# Reshaping a minibinder against a bacterial lysophospholipase L1-like esterase

The binder covers a surface of this bacterial lysophospholipase L1-like esterase that is built mostly from loops. A phenylalanine, a leucine and a proline offer nonpolar footholds, flanked by two lysines and a helical stretch bearing two glutamates.

Target sequence: MTRIMPIGDSITEGGSTFVTYRVPLAEKLAKAGYQAEFVGSRQSFGLRHEGYGGKNAEFLAATVPANFQKFPAEVVLIHAGHNHFVEEKPVAGILAATESLITALRTIDPKVVVLLAQVIPAGKLPKYAYIPELNVGLAALAKRLKVIGVDQATGFDWHTDTIADHVHPNAQGAEKLALRWFDALQRVVERR

Starting binder sequence: MSKEEEEKLDEFYDEYYERQEDGTIKTEEDAIKFFREYFGGFSEETQKYLIEILEFFLEEFRKR

Structure prediction before any mutation:
Amino acid sequence: MTRIMPIGDSITEGGSTFVTYRVPLAEKLAKAGYQAEFVGSRQSFGLRHEGYGGKNAEFLAATVPANFQKFPAEVVLIHAGHNHFVEEKPVAGILAATESLITALRTIDPKVVVLLAQVIPAGKLPKYAYIPELNVGLAALAKRLKVIGVDQATGFDWHTDTIADHVHPNAQGAEKLALRWFDALQRVVERR
Amino acid sequence: MSKEEEEKLDEFYDEYYERQEDGTIKTEEDAIKFFREYFGGFSEETQKYLIEILEFFLEEFRKR
Repeated sequence: MTRIMPIGDSITEGGSTFVTYRVPLAEKLAKAGYQAEFVGSRQSFGLRHEGYGGKNAEFLAATVPANFQKFPAEVVLIHAGHNHFVEEKPVAGILAATESLITALRTIDPKVVVLLAQVIPAGKLPKYAYIPELNVGLAALAKRLKVIGVDQATGFDWHTDTIADHVHPNAQGAEKLALRWFDALQRVVERR
Repeated sequence: MSKEEEEKLDEFYDEYYERQEDGTIKTEEDAIKFFREYFGGFSEETQKYLIEILEFFLEEFRKR
């Protein structure tokens, strides 16, 4: 049984008007015969997680490591970078927080497998205009830290893949996220 | 921009999109009217940012 901790914000947690990628991902893992379960301190849609709606990467870096000790996992999925405005110039801070998070997790469990997403784009422009720059940094960070980078941004279109707020995935967007996570997980999760 | 105004601005985006969904905002004129309704509720610093947002919203109409 492989324990997977989904780490992030509302895109990981889900909400009352949108689903999370965790639902179709769990279905894909089960249909493919993987022995996997989601873990974390929180639960939504019947699936555990470590997603925090409205919170940024800095919050995750401060909060998640303690919960990782309580709810250990062999694999973590990190999708974080939203919940800033472009004029904050948030890229450097998000990257520093993400590195701090990964380092803390590896200190707790040096064998943890980290999948680090380049994050989905969003509307509400120019609020989220920093995301393309952030994603260049996240790809470079994954390579430097020798963790598994997962490109969730390419092919994600916020005009068609989000609910009316142009930020949170609709069913089609959640399916796109789930497929990219599933493809990456097949290389690290053992079948029964 | 204060954190209180950031939260108000997120609500502003959400209200705009809801009015697009229900058909209340269909034209550039509707969008400008919506912005006028909310503009005075923000500080002068944030009003400059609202002008930038309006520019993006009007550009979206021109892509249609």

The binder has 64 residues, and every residue named here with a higher number belongs to the target. At the start, binder helix 1 lies across target Phe85 and the loop from Lys124 to Lys127, where Asp10 and Asp14 form salt bridges. Helix 3 rests against target Pro126 and its neighbors.

All structures and binding outcomes here come from computation, not experiment. Each round mutates the running best and is compared with it.

## Round 1: lysine in place of Glu6 and of Glu52

Binder Glu6, on helix 1, touches target Phe85 and sits near the similarly charged Glu88. Glu52, on helix 3, leans on target Pro126. Were the binder to take on both lysines, the predicted result would be a large improvement in binding.

Lys6 keeps the Phe85 contact and forms a salt bridge with Glu88, while Lys52 has no stable partner. Turning repulsion into attraction is the likely benefit, though neither mutation is tested alone. Both are carried forward.

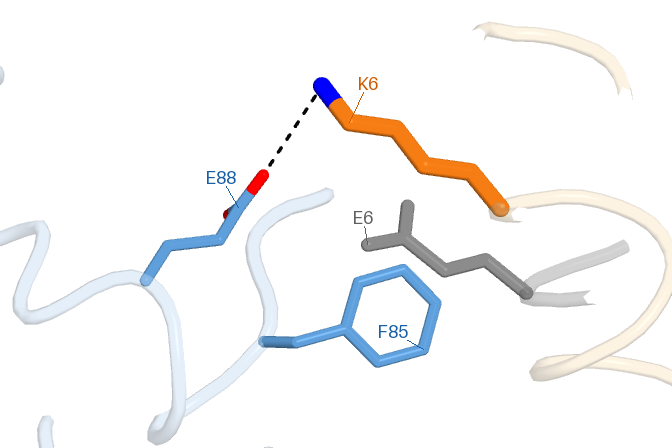
Lysine in place of Glu6 beside target Phe85 and Glu88, with the old side chain gray, the new one orange and the target's residues blue. In every panel, a dashed line is a polar contact in that particular model; some don't hold up in repeat predictions, and the text doesn't count them.

## Round 2: phenylalanine in place of Tyr17

Tyr17, on helix 1, lies against target Lys124 and hydrogen-bonds to the Leu125 backbone. As a result of removing its hydroxyl, predicted affinity toward the target is gained.

The binder shifts, Phe17 settles against target Asp165 and His166, and binder Tyr13 takes over the bond to Leu125. The two tyrosines may have been competing for that stretch of backbone. Phe17 is kept.

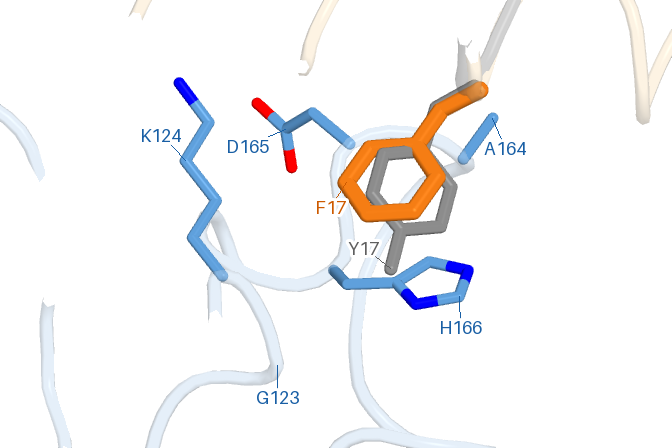
Phenylalanine in place of Tyr17, with the old binder laid onto the new pose, near target Gly123, Lys124, Ala164, Asp165 and His166.

## Round 3: valine in place of Ile53

Ile53, on helix 3, only grazes target Leu125 and Pro126. For valine here, the model expects binding to rise.

Val53 rests on Pro126, which binder Lys52 no longer touches, and Phe17 gains contact with target Lys124. Being one carbon smaller, valine may let the helix seat more comfortably over the proline. It joins the running best.

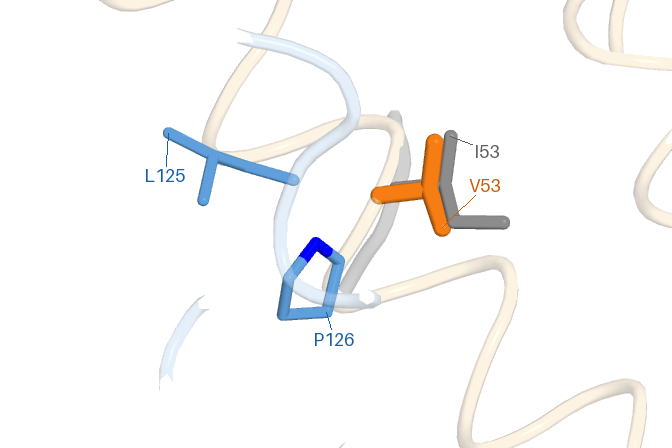
Valine in place of Ile53, with target Leu125 and Pro126.

## Round 4: leucine in place of Tyr13, tryptophan in place of Phe56

Tyr13 nestles among target Lys124, Leu125 and Lys127 and bonds to the Leu125 backbone. Phe56, on helix 3, covers Leu125 and Pro126. Engineered into the running best, these two mutations are predicted to loosen binding sharply.

The binder can no longer be placed reliably on the target. Leucine cannot make tyrosine's hydrogen bond, and tryptophan may crowd the loop, so either could be responsible. Both are dropped.

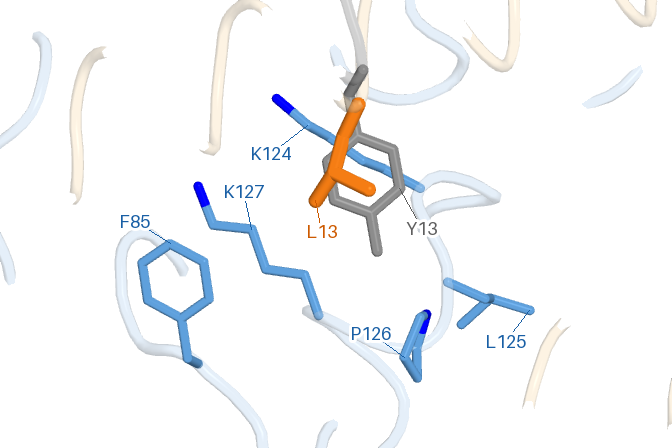
Leucine in place of Tyr13, with target Phe85 and Lys124 through Lys127.

## Round 5: phenylalanine in place of Tyr13

This mutation keeps the ring that lies along the target's Lys124 loop and removes only the hydroxyl. The computed call is much worse binding.

No dependable bound arrangement emerges. So large an effect from one oxygen suggests that the hydrogen bond to the Leu125 backbone helps position the whole binder. Tyr13 stays.

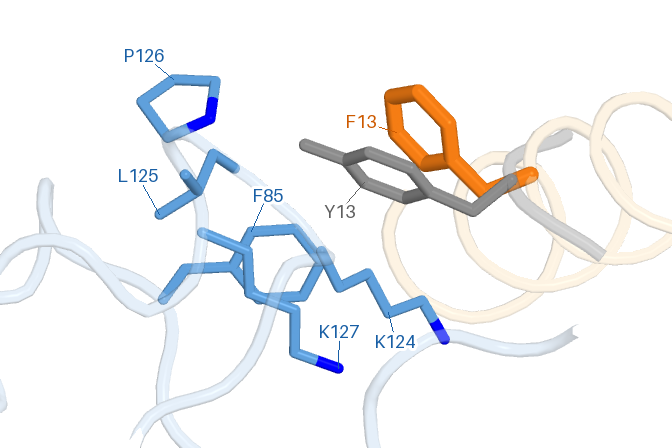
Phenylalanine in place of Tyr13, laid onto the earlier design's pose, with target Phe85 and Lys124 through Lys127.

## Round 6: lysine in place of Glu21

Glu21, late in helix 1, touches target Ala164. In the prediction, reversing its charge is probably a neutral change.

Lys21 touches the same alanine, while binder Phe17 loses contact with Lys124. Neither side chain at position 21 forms a salt bridge with the target, which may explain the indifference to charge. The running best keeps Glu21.

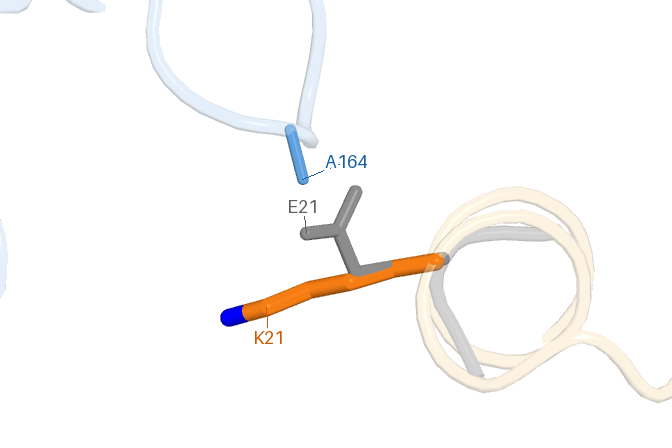
Lysine in place of Glu21, beside target Ala164.

## Round 7: methionine in place of Phe17, phenylalanine in place of Tyr49

Phe17 contacts target Lys124, Asp165 and His166. Tyr49, on helix 3, meets Phe85, Glu87 and Pro126 and hydrogen-bonds to the Lys127 backbone. Were the binder to take on both mutations, the expected result would be a large loss of binding.

Met17 retains Asp165 and His166, Phe49 touches only Glu87, and binder Tyr13 loses its bond to Leu125. A flexible methionine may brace the interface less well than a ring, but this round cannot separate the two changes. The pair is discarded.

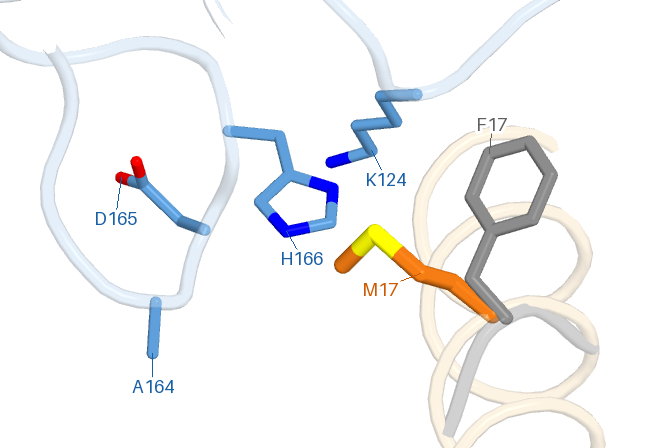
Methionine in place of Phe17, with the old binder laid onto the new pose, near target Lys124, Ala164, Asp165 and His166.

## Round 8: tyrosine in place of Phe56

Phe56 sits on the nonpolar side chains of target Leu125 and Pro126. For a hydroxyl added to its ring, the model expects binding to fall steeply.

Tyr56 touches the same residues, but the binder shifts: Met1 leaves target Phe85 and Glu87, and Lys6 loses its packing against Glu88. Perhaps the longer, polar tip cannot fit without moving the binder. Phe56 remains.

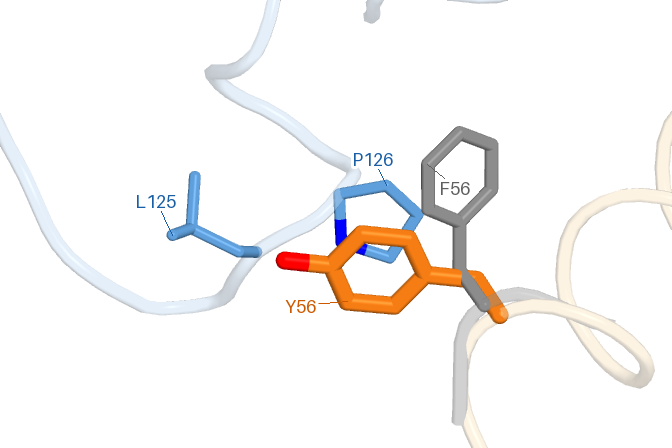
Tyrosine in place of Phe56, with the old binder laid onto the new pose, beside target Leu125 and Pro126.

## Round 9: isoleucine in place of Tyr13

Tyr13 supplies both a flat ring and a hydrogen bond to the target loop around Leu125. Engineered into the running best, isoleucine greatly weakens modelled binding.

The model finds no convincing way to seat this variant. A short, branched side chain offers neither the reach nor the hydroxyl, so hydrophobicity alone seems insufficient. The mutation is dropped.

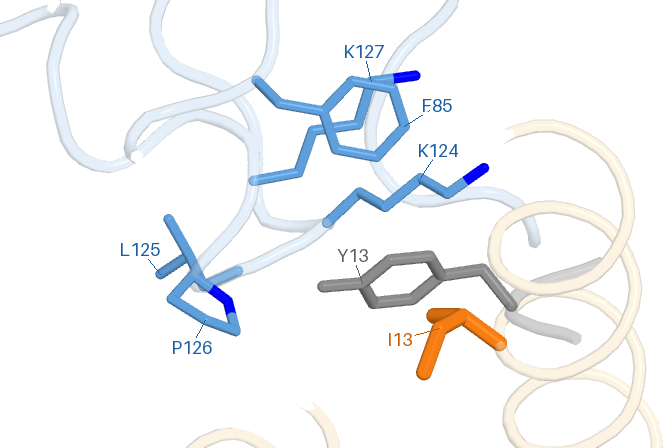
Isoleucine in place of Tyr13, with target Phe85 and Lys124 through Lys127.

## Round 10: glutamate in place of Met1

Met1, at the binder's amino terminus, lies against target Phe85 and Glu87. With glutamate there, the predicted verdict is far worse.

The binder's placement becomes uncertain, leaving no new contacts to interpret. Plausibly, glutamate gives up nonpolar contact with Phe85 and brings a negative charge close to Glu87. Met1 is retained.

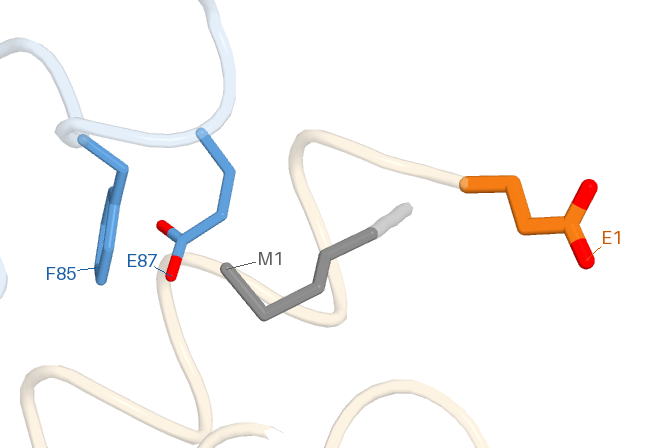
Glutamate in place of Met1, laid onto the earlier design's pose, with target Phe85 and Glu87.

## Round 11: valine in place of Leu9, phenylalanine in place of Tyr49

Leu9, on helix 1, touches target Phe85. Tyr49 contacts Phe85, Glu87 and Pro126 and bonds to the Lys127 backbone. The prediction marks the double mutant as a better binder.

Val9 still reaches Phe85, and Phe49 fits against Phe85, Pro126 and Lys127. Binder Tyr13 gains a bond to the Lys127 backbone, possibly because position 49 has vacated it. Phe49 also appears in the unfavorable pair of round 7, so its companion mutation seems to matter. Both mutations are carried forward, with the credit undivided.

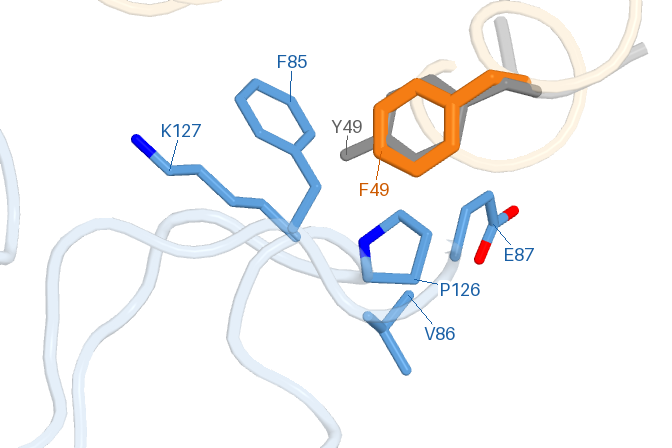
Phenylalanine in place of Tyr49, with target Phe85, Val86, Glu87, Pro126 and Lys127.

## Round 12: glutamate in place of Thr24, histidine in place of Phe56

Thr24, in a binder loop, makes no lasting target contact, while Phe56 now touches Gly123, Leu125 and Trp158. The model reads this pair as roughly neutral.

Glu24 finds no partner. His56 stays on Leu125 and hydrogen-bonds to the Gly123 backbone, perhaps offsetting the lost contact with Trp158. Unlike tyrosine, histidine adds polarity without adding length. Neither mutation is adopted.

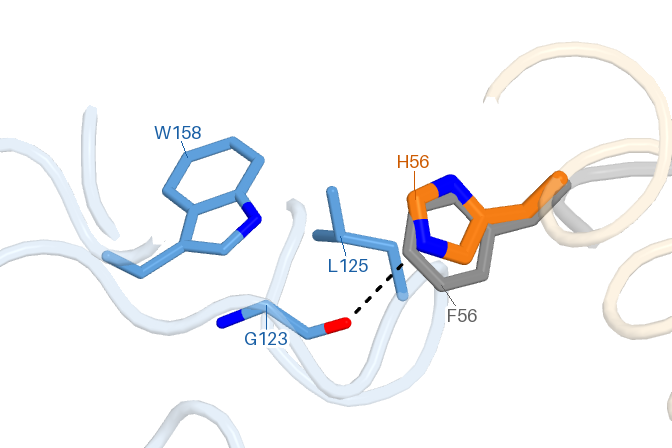
Histidine in place of Phe56, with target Gly123, Leu125 and Trp158.

## Round 13: lysine in place of Arg64

Arg64 ends the binder chain and has no regular contact with the target. Were it to become lysine, predicted binding would be about the same.

Lys64 is equally unengaged and keeps the positive charge, so the interface probably senses little difference. Arg64 stays.

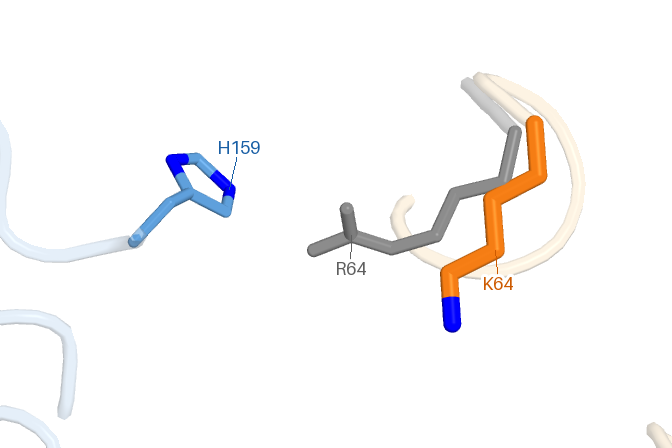
Lysine in place of Arg64, with target His159.

## Round 14: methionine in place of Phe49 and of Arg64

Phe49 lies among target Phe85, Pro126 and Lys127, whereas Arg64 has no settled target partner. As a result of the two methionines, computed affinity is lost.

Met49 keeps those neighbors and adds Glu87, and Met64 remains free, so the contacts do not explain the loss. A rigid ring may fit better at position 49, though removing the terminal arginine's charge could also matter. Both mutations are set aside.

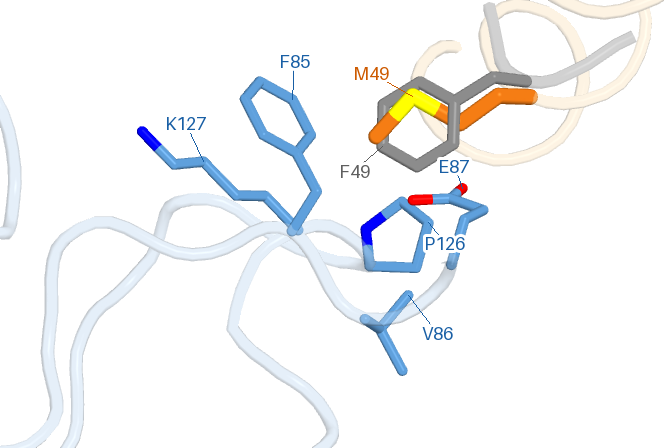
Methionine in place of Phe49, with target Phe85, Val86, Glu87, Pro126 and Lys127.

## Round 15: tryptophan in place of Tyr13

Tyr13 still rests on the target's Lys124 loop and now bonds to the backbone of both Leu125 and Lys127. For tryptophan here, the model expects binding to fall sharply.

No trustworthy complex is predicted. Tryptophan can donate a hydrogen bond, but its bulkier ring probably presents the donor at an unsuitable position. Tyr13 is kept.

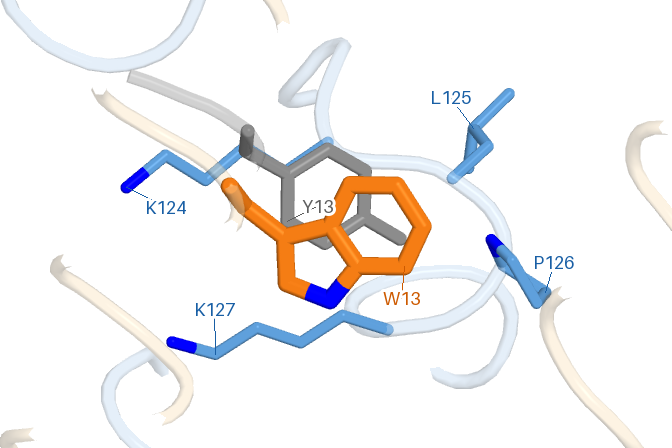
Tryptophan in place of Tyr13, with target Lys124 through Lys127.

## What this target wants from a binder

The overall best design comes from round 11 and is predicted to bind far better than the start. It carries the new residues Lys6, Val9, Phe17, Phe49, Lys52 and Val53.

Final binder sequence: MSKEEKEKVDEFYDEYFERQEDGTIKTEEDAIKFFREYFGGFSEETQKFLIKVLEFFLEEFRKR

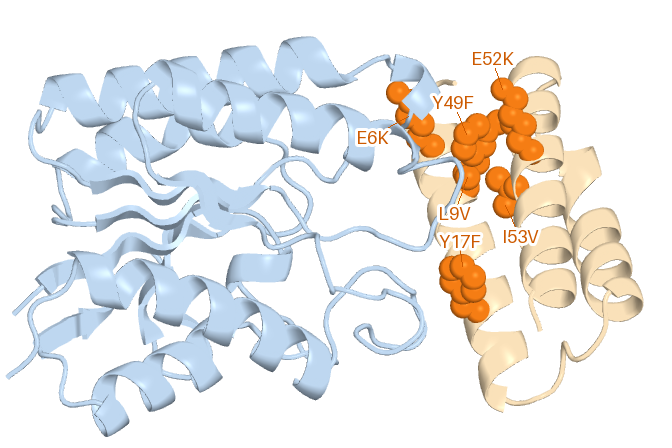
The whole final complex, with the target pale blue, the binder pale orange and the side chains that differ from the start as orange spheres.

Above all, the predictions favor tyrosine at binder position 13, bonded to the backbone of target Leu125 and Lys127. Around it they favor nonpolar side chains: Phe17 against Asp165 and His166, Val53 on Pro126, and Val9 and Phe49, adopted together, on Phe85. Position 56 suits a compact ring over Leu125, either phenylalanine or apparently histidine.

The favored design also complements the target's charges, with Lys6 facing Glu88 and the unmutated Asp10 and Asp14 facing the loop lysines. The changes tried at positions 21 and 24, and lysine at 64, appear to matter little. The predictions argue against replacing Tyr13, adding a hydroxyl to Phe56 or putting an acid at position 1 near Glu87. Less certainly, they also disfavor trading the rings at 17 and 49 for methionine.